# A nanobody interface with a YgiT-type zinc finger protein

The target was a YgiT-type zinc finger protein from Cytophagales, possibly a single domain of the full protein. Its site comprised an acidic helix, a later helical region and a tryptophan-bearing tail. The binder was a 126-residue nanobody, numbered sequentially along the chain.

Target sequence: MSTCSSGKRSYNNDAIAVEALIEAHVQFDYGKRSGPVAVYQCDECGQFHLTSRGSMNPKLEQYLRDGTMEKLRNASRWSAKWK

Starting nanobody: QVQLQESGGGLVQAGGSLRLSCAASGNPIIHIFRGWYRQAPGKERELVASILFRRFKGYADSVKGRFTISRDNAKNTVYLQMNSLKPEDTAVYYCAALVETPTGNSPNSWVISFYWGQGTQVTVSS

Modelled complex:
Amino acid sequence: MSTCSSGKRSYNNDAIAVEALIEAHVQFDYGKRSGPVAVYQCDECGQFHLTSRGSMNPKLEQYLRDGTMEKLRNASRWSAKWK
Amino acid sequence: QVQLQESGGGLVQAGGSLRLSCAASGNPIIHIFRGWYRQAPGKERELVASILFRRFKGYADSVKGRFTISRDNAKNTVYLQMNSLKPEDTAVYYCAALVETPTGNSPNSWVISFYWGQGTQVTVSS
């Protein structure tokens, strides 16, 4: 994985970065605070990164609002029932 | 309506390999999530492998390094390559999909549905 001087993971395009943003929320429920909310194109490296600043990405917001994120988390965390 | 059809199950000796396939059919569909689950007799169904979108793969610890999930978007098919099989891998294997389908009448209207296949038996003999 290439790195930027920012130290952030880089994604080749916006669509891939949005998918990565959604995947981050599948892996961890940030609740009300402190998670990535958006994607931006870095002026230094030209690739895309996730950020916790700014307006929430429309696709992420849709998934949180319409129950898709909950369904994804349930599907991905089936093993949590087994502790 | 979406249908998932598994194939590739069967009887194999320990150490052997199988490749499961899960073909999806139906209306134009966007597959958000594809997963393989298994259920052994007397056990709860467990997630074995998953792929989110086209690239974010996950595996149960018990199969890491032995199983590989992949997808062929042109065929609407997802695969589970199972290598180094053990008797404890014996189970019915189910594929599943979370599918996003736009509705035709309202902008930004989507139907989100989760589908299961009927299962395919995998039996690993020692």

All structures and outcomes described here were computed, and none was verified by experiment. Each variant was compared with the reference, the best design up to that point. Mutations are always in the nanobody and came in pairs, so their individual effects could only be inferred.

## CDR2 and the acidic helix

The CDR2 variant R55→I/F56→I was predicted to bind far more weakly than the starting design. R55 had lain against target I16 and formed a salt bridge with E19, while F56 covered target E19, A20 and E23. The isoleucines supplied neither a charge nor a broad ring, and no reliable complex was obtained.

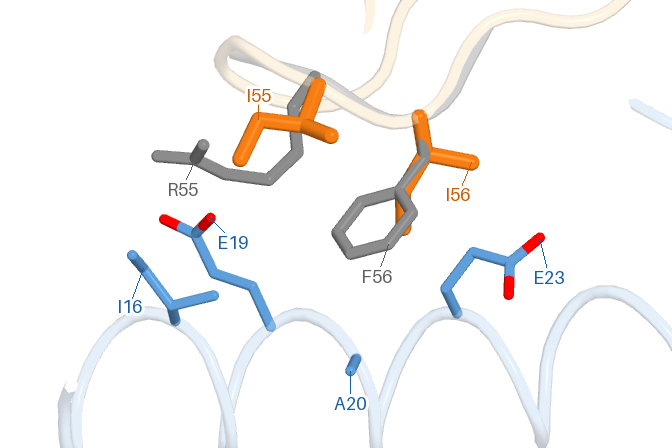
R55→I/F56→I overlaid on the reference pose near target I16, E19, A20 and E23, with old side chains gray, new ones orange and target residues blue. These views use one predicted model apiece and draw its polar contacts as dashes; only those that persist from model to model count as bonds in the text.

With F56→Q/I112→A, computed binding went down. Q56 hydrogen-bonded to target E23 but gave up the contacts with E19 and A20. In CDR3, A112 retained the backbone hydrogen bond to target K71. The new polar bond may have been a poor exchange for the ring's coverage.

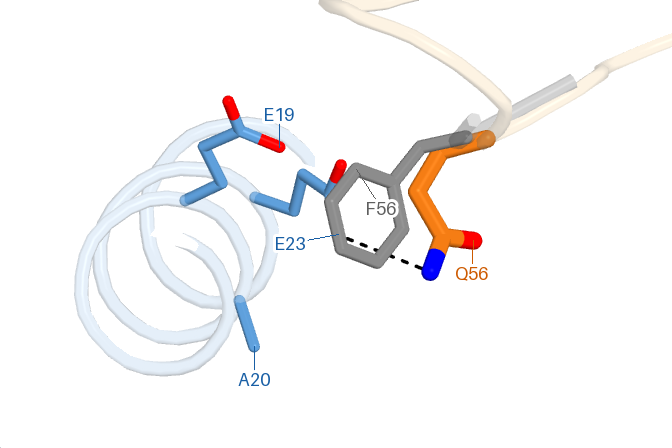
F56→Q beside target E19, A20 and E23.

L52→I/E100→Y had a strongly negative predicted effect. L52 in CDR2 had touched target E23 and L72, and E100 in CDR3 had paired with target K59. Tyrosine could not form that salt bridge, but without a dependable pose the cause remained open.

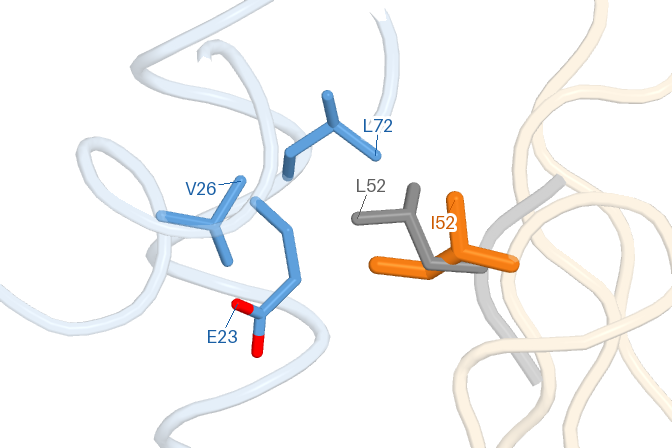
L52→I overlaid on the reference pose near target E23, V26 and L72.

## CDR1 and CDR2 across the helices

F33→Y/I112→D was expected to be a weaker binder. In CDR1, Y33 preserved the packing on target L72 and A75 and added a hydrogen bond to the A75 backbone. D112 hydrogen-bonded to target T68 but sat close to target D66, making charge repulsion a plausible cost. Nanobody R55 also lost contact with target I16.

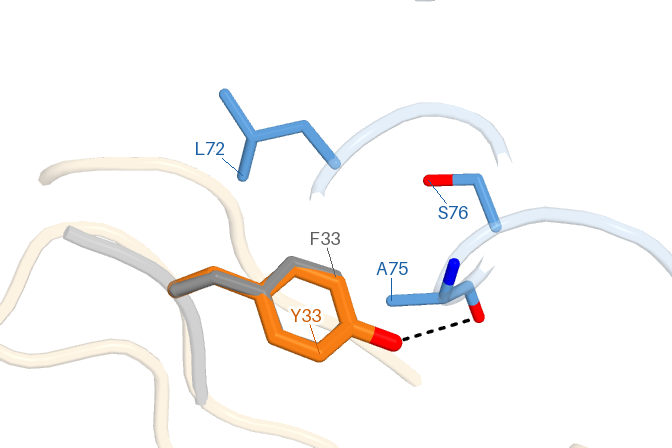
F33→Y beside target L72, A75 and S76.

P28→I/L52→I was predicted to bind more tightly and became the reference. Position 28 in CDR1 made no stable target contact with either residue. I52 kept target E23 and L72 and also reached V26, while nanobody A60 and I112 gained contacts with target W78 and Y63, respectively. The branched side chain may have fitted better, although I28 could have acted indirectly. This result also pointed to E100→Y as the likelier liability in the earlier pairing.

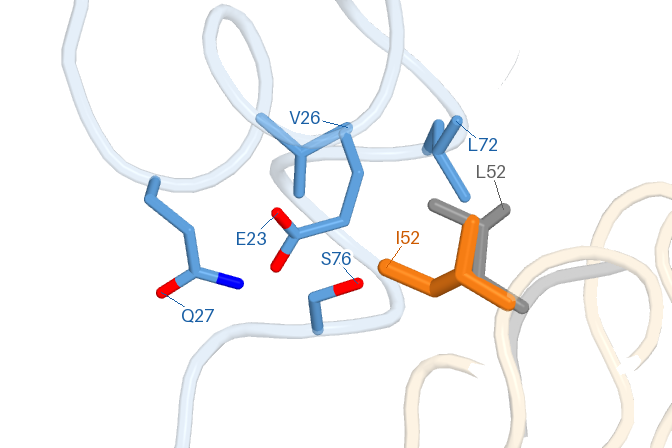
L52→I among target E23, V26, Q27, L72 and S76.

F56→W/Y59→W, both in CDR2, left computed binding about level and was not adopted. W56 covered the same target residues as phenylalanine, E19, A20 and E23, and position 59 still only grazed target W78. Nanobody E100 lost a hydrogen bond to target Y63. The acidic helix apparently had room for a larger ring.

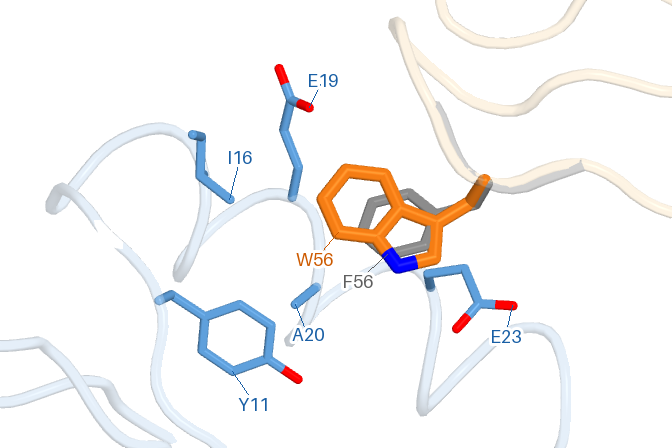
F56→W near target Y11, I16, E19, A20 and E23.

I32→Y/Y59→I was expected to hurt binding. In CDR1, I32 had rested on target Y63 and L72, whereas Y32 met I22 and L72 in a shifted pose. Position 59 remained marginal. Nanobody I30 and F53 gained contacts on the acidic helix, but F33, Y37 and L47 lost theirs with target A75 and S76. The bulkier tyrosine may have levered the nanobody away from that patch.

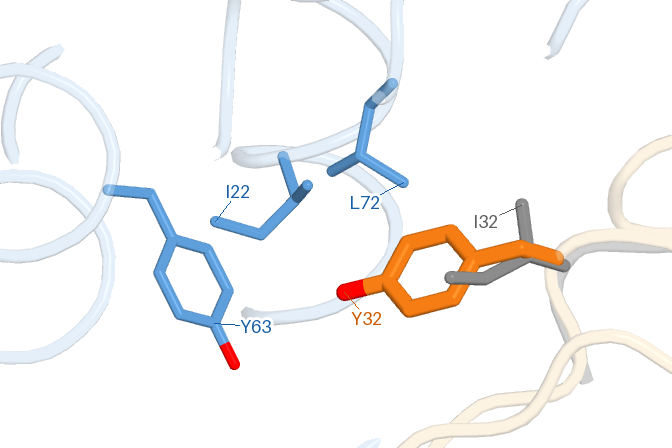
I32→Y near target I22, Y63 and L72, with the old binder overlaid on the new pose.

## CDR3 and the neighboring side chains

Computed binding fell sharply with R55→Y/I112→W. R55 had contacted target I16, and I112 had nestled against target Y63 and T68 while bonding to K71 through its backbone. No credible pose emerged, so the loss of arginine could not be separated from possible crowding by tryptophan.

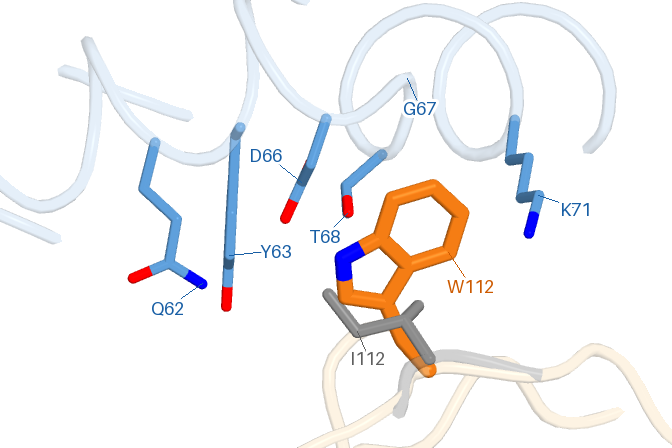
I112→W overlaid on the reference pose near target Q62, Y63, D66, G67, T68 and K71.

F53→W/F114→H was likewise expected to be a much weaker binder. F53 in CDR2 had lain on target E19 and I22, and F114 in CDR3 on target A75 and W82. One ring grew while the other became smaller and more polar. Either change might have spoiled the fit, and the complex could not be modelled with confidence.

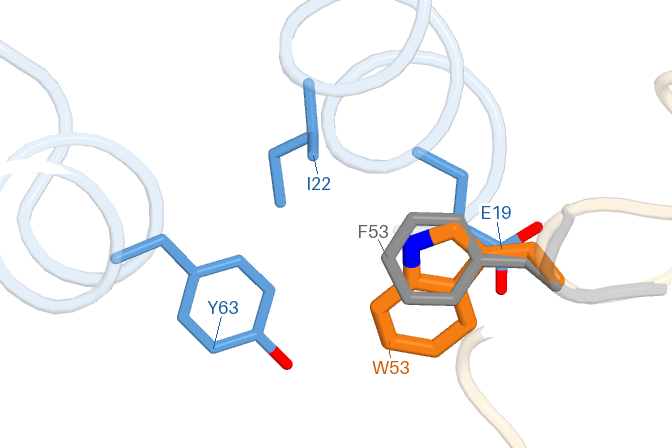
F53→W overlaid on the reference pose near target E19, I22 and Y63.

For F33→Y/Y59→H, the predicted effect was neutral, and the reference stood. Y33 again bonded to the backbone of target A75 and now touched S76 as well. H59 only brushed target W78, while framework R45 gained contact with target W82. Tyrosine thus seemed tolerated at 33, strengthening the suspicion that D112 had caused the earlier decline.

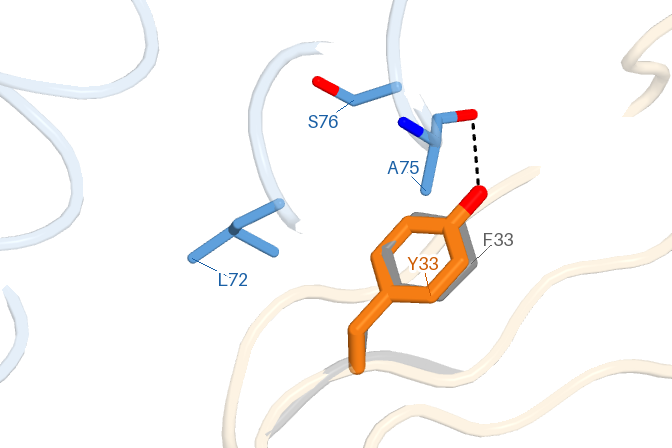
F33→Y with target L72, A75 and S76.

R55→M/L98→W was predicted to bind far more weakly. Methionine removed the positive charge beside the acidic helix. Tryptophan replaced a CDR3 leucine that had fitted against target K71 and L72, where space may have been limited. With no reliable pose, neither explanation could be confirmed.

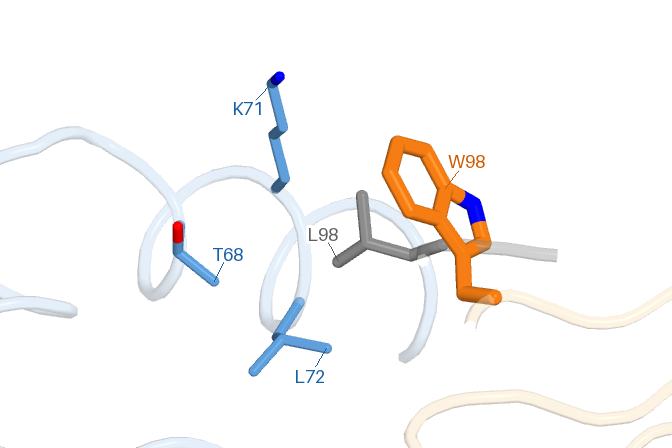
L98→W beside target T68, K71 and L72.

The predicted effect of R55→S/F114→I was also strongly negative. S55 no longer reached target I16, and I114 made no lasting contact where phenylalanine had met target A75 and W82. Nanobody I112 traded packing on target Y63 for K71, and I52 lost target L72. Both replacements were probably too short to reach their partners.

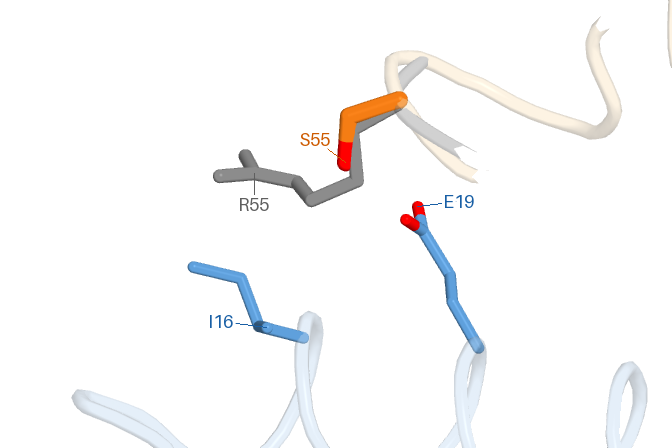
R55→S near target I16 and E19.

F33→S/F56→Y was expected to hurt binding severely. Serine removed the ring that had covered target L72 and A75, while tyrosine added a hydroxyl to the ring facing target E19, A20 and E23. The pose was uncertain. Since position 56 had accepted tryptophan, lost packing at 33 was the likelier cause, although the hydroxyl could not be cleared.

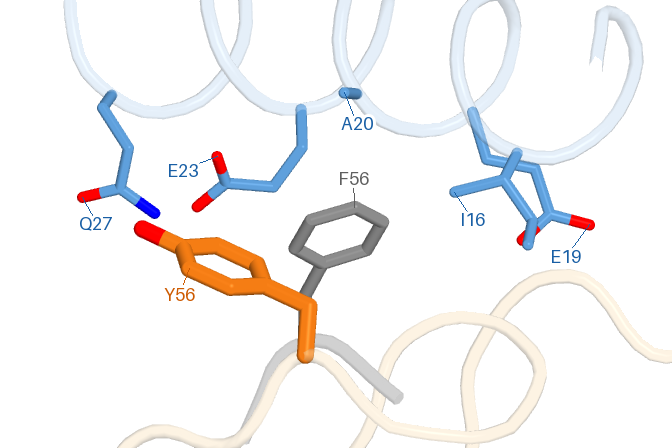
F56→Y overlaid on the reference pose near target I16, E19, A20, E23 and Q27.

With I52→P/L98→Y, computed binding dropped steeply. I52 had spanned target E23, V26 and L72, and L98 had adjoined K71 and L72. Proline may have distorted CDR2, and tyrosine, like tryptophan, may have been too large at 98. No trustworthy pose was available to distinguish these possibilities.

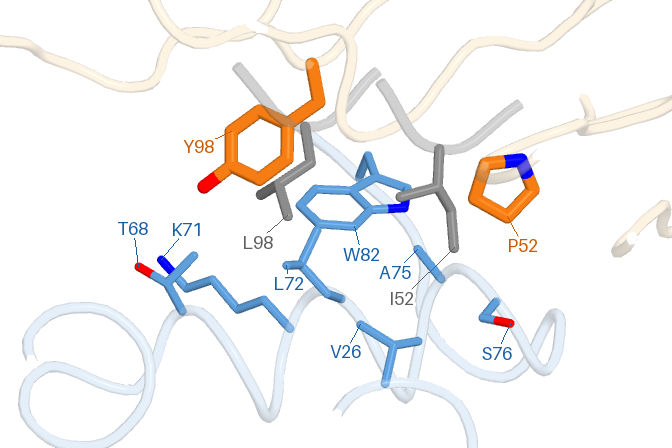
I52→P/L98→Y near target V26, T68, K71, L72, A75, S76 and W82.

F56→I/L98→I was predicted to bind more weakly. I98 maintained the contacts with target K71 and L72, but I56 disengaged from the acidic helix and I52 lost target L72. New salt bridges, from nanobody E44 to target K81 and from R55 to target E23, did not compensate. The missing ring at 56 again offered the simplest explanation.

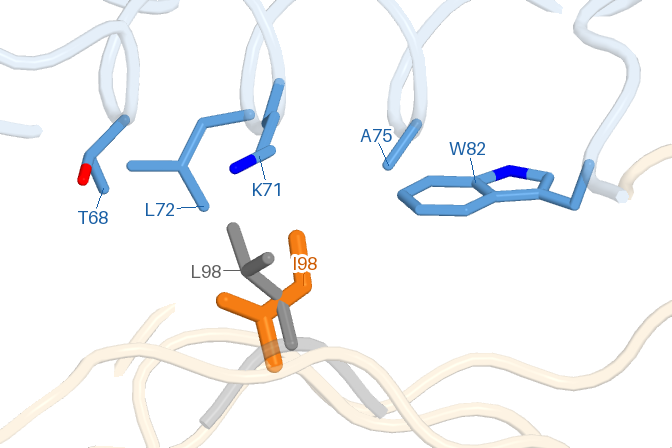
L98→I among target T68, K71, L72, A75 and W82.

## The rim of the interface

I30→E/W110→Y was expected to be a stronger binder and became the reference. In CDR1, I30 had only skimmed target K59 and Y63, and E30 now lay near the like charge of target E19. In CDR3, Y110 gave up the contact that tryptophan had made with target Q62. Nanobody E100 also lost its bonds to target K59 and Y63, and I112 its packing on Y63. These contacts did not explain the gain.

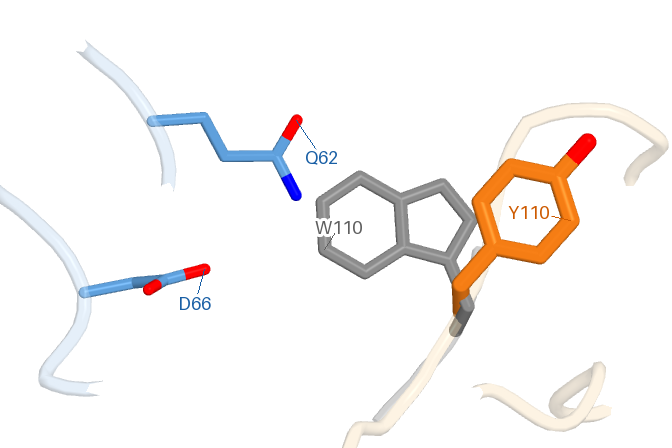
W110→Y near target Q62 and D66.

F53→L/I112→S made little difference to computed binding and was not kept. L53 retained target E19 and I22, while S112 preserved the backbone bond to target K71 and added a hydrogen bond to T68. Nanobody R54 exchanged its salt bridge with target E19 for a backbone hydrogen bond, and I32 and E100 gained contacts with target T68 and Q62, respectively. Both mutated positions apparently tolerated these smaller, uncharged residues.

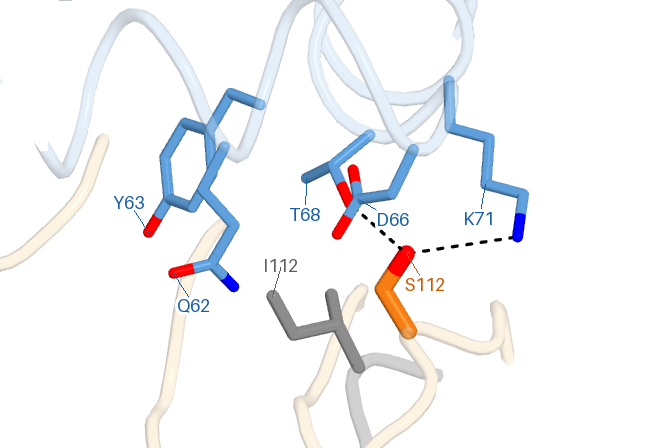
I112→S among target Q62, Y63, D66, T68 and K71.

The CDR2 pair R54→G/Y59→R was expected to help binding and was carried forward. Glycine gave up the salt bridge from position 54 to target E19, but the neighboring R55 took it over. R59 remained at the fringe of target W78. Nanobody E30 gained a salt bridge with target K59 and F53 reached target Y63, although I52 lost V26 and L72. Glycine may have let the loop settle differently, but its contribution was not isolated.

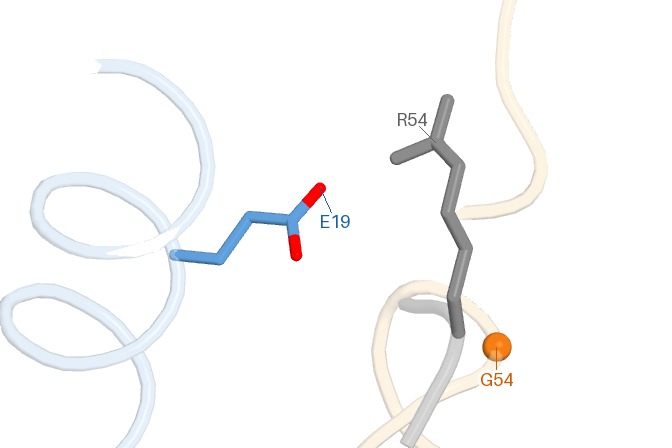
R54→G beside target E19.

## The whole interface

This last variant was the best overall, carrying P28→I/I30→E/L52→I/R54→G/Y59→R/W110→Y. It was predicted to bind far more tightly than the starting nanobody, with a confidently modelled interface.

Final nanobody: QVQLQESGGGLVQAGGSLRLSCAASGNIIEHIFRGWYRQAPGKERELVASIIFGRFKGRADSVKGRFTISRDNAKNTVYLQMNSLKPEDTAVYYCAALVETPTGNSPNSYVISFYWGQGTQVTVSS

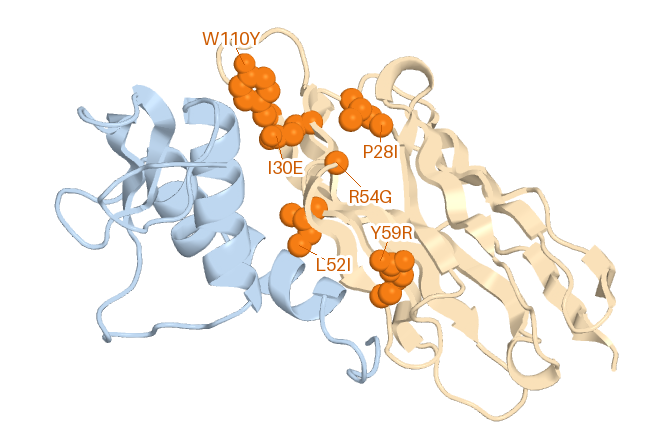
The final complex, with the target pale blue, the binder pale orange and side chains that differ from the start shown as orange spheres.

On the target's acidic helix, the predictions favored arginine at nanobody position 55, reaching I16 and E19, and phenylalanine or tryptophan at 56, covering E19, A20 and E23. Every variant lacking R55 had much weaker computed binding, although each carried a second mutation. Position 53 accepted phenylalanine or leucine against target I22.

Around target L72 and A75, the predictions favored compact hydrophobic residues at nanobody positions 32 and 98, phenylalanine or tyrosine at 33, and phenylalanine at 114, which also met target W82. Position 112 bonded to target K71 through its backbone and accepted isoleucine or serine. The framework completed the interface, with Y37 bonding to the target A75 backbone and E44, L47, A60 and W116 lying along the tail.

The predictions argued against large rings at nanobody positions 32, 98 and 112, an acid near target D66, proline at 52, and the loss of the aromatic rings at 33, 56 and 114. The gains came from variants that left those rings and R55 intact while altering position 52 and the rim.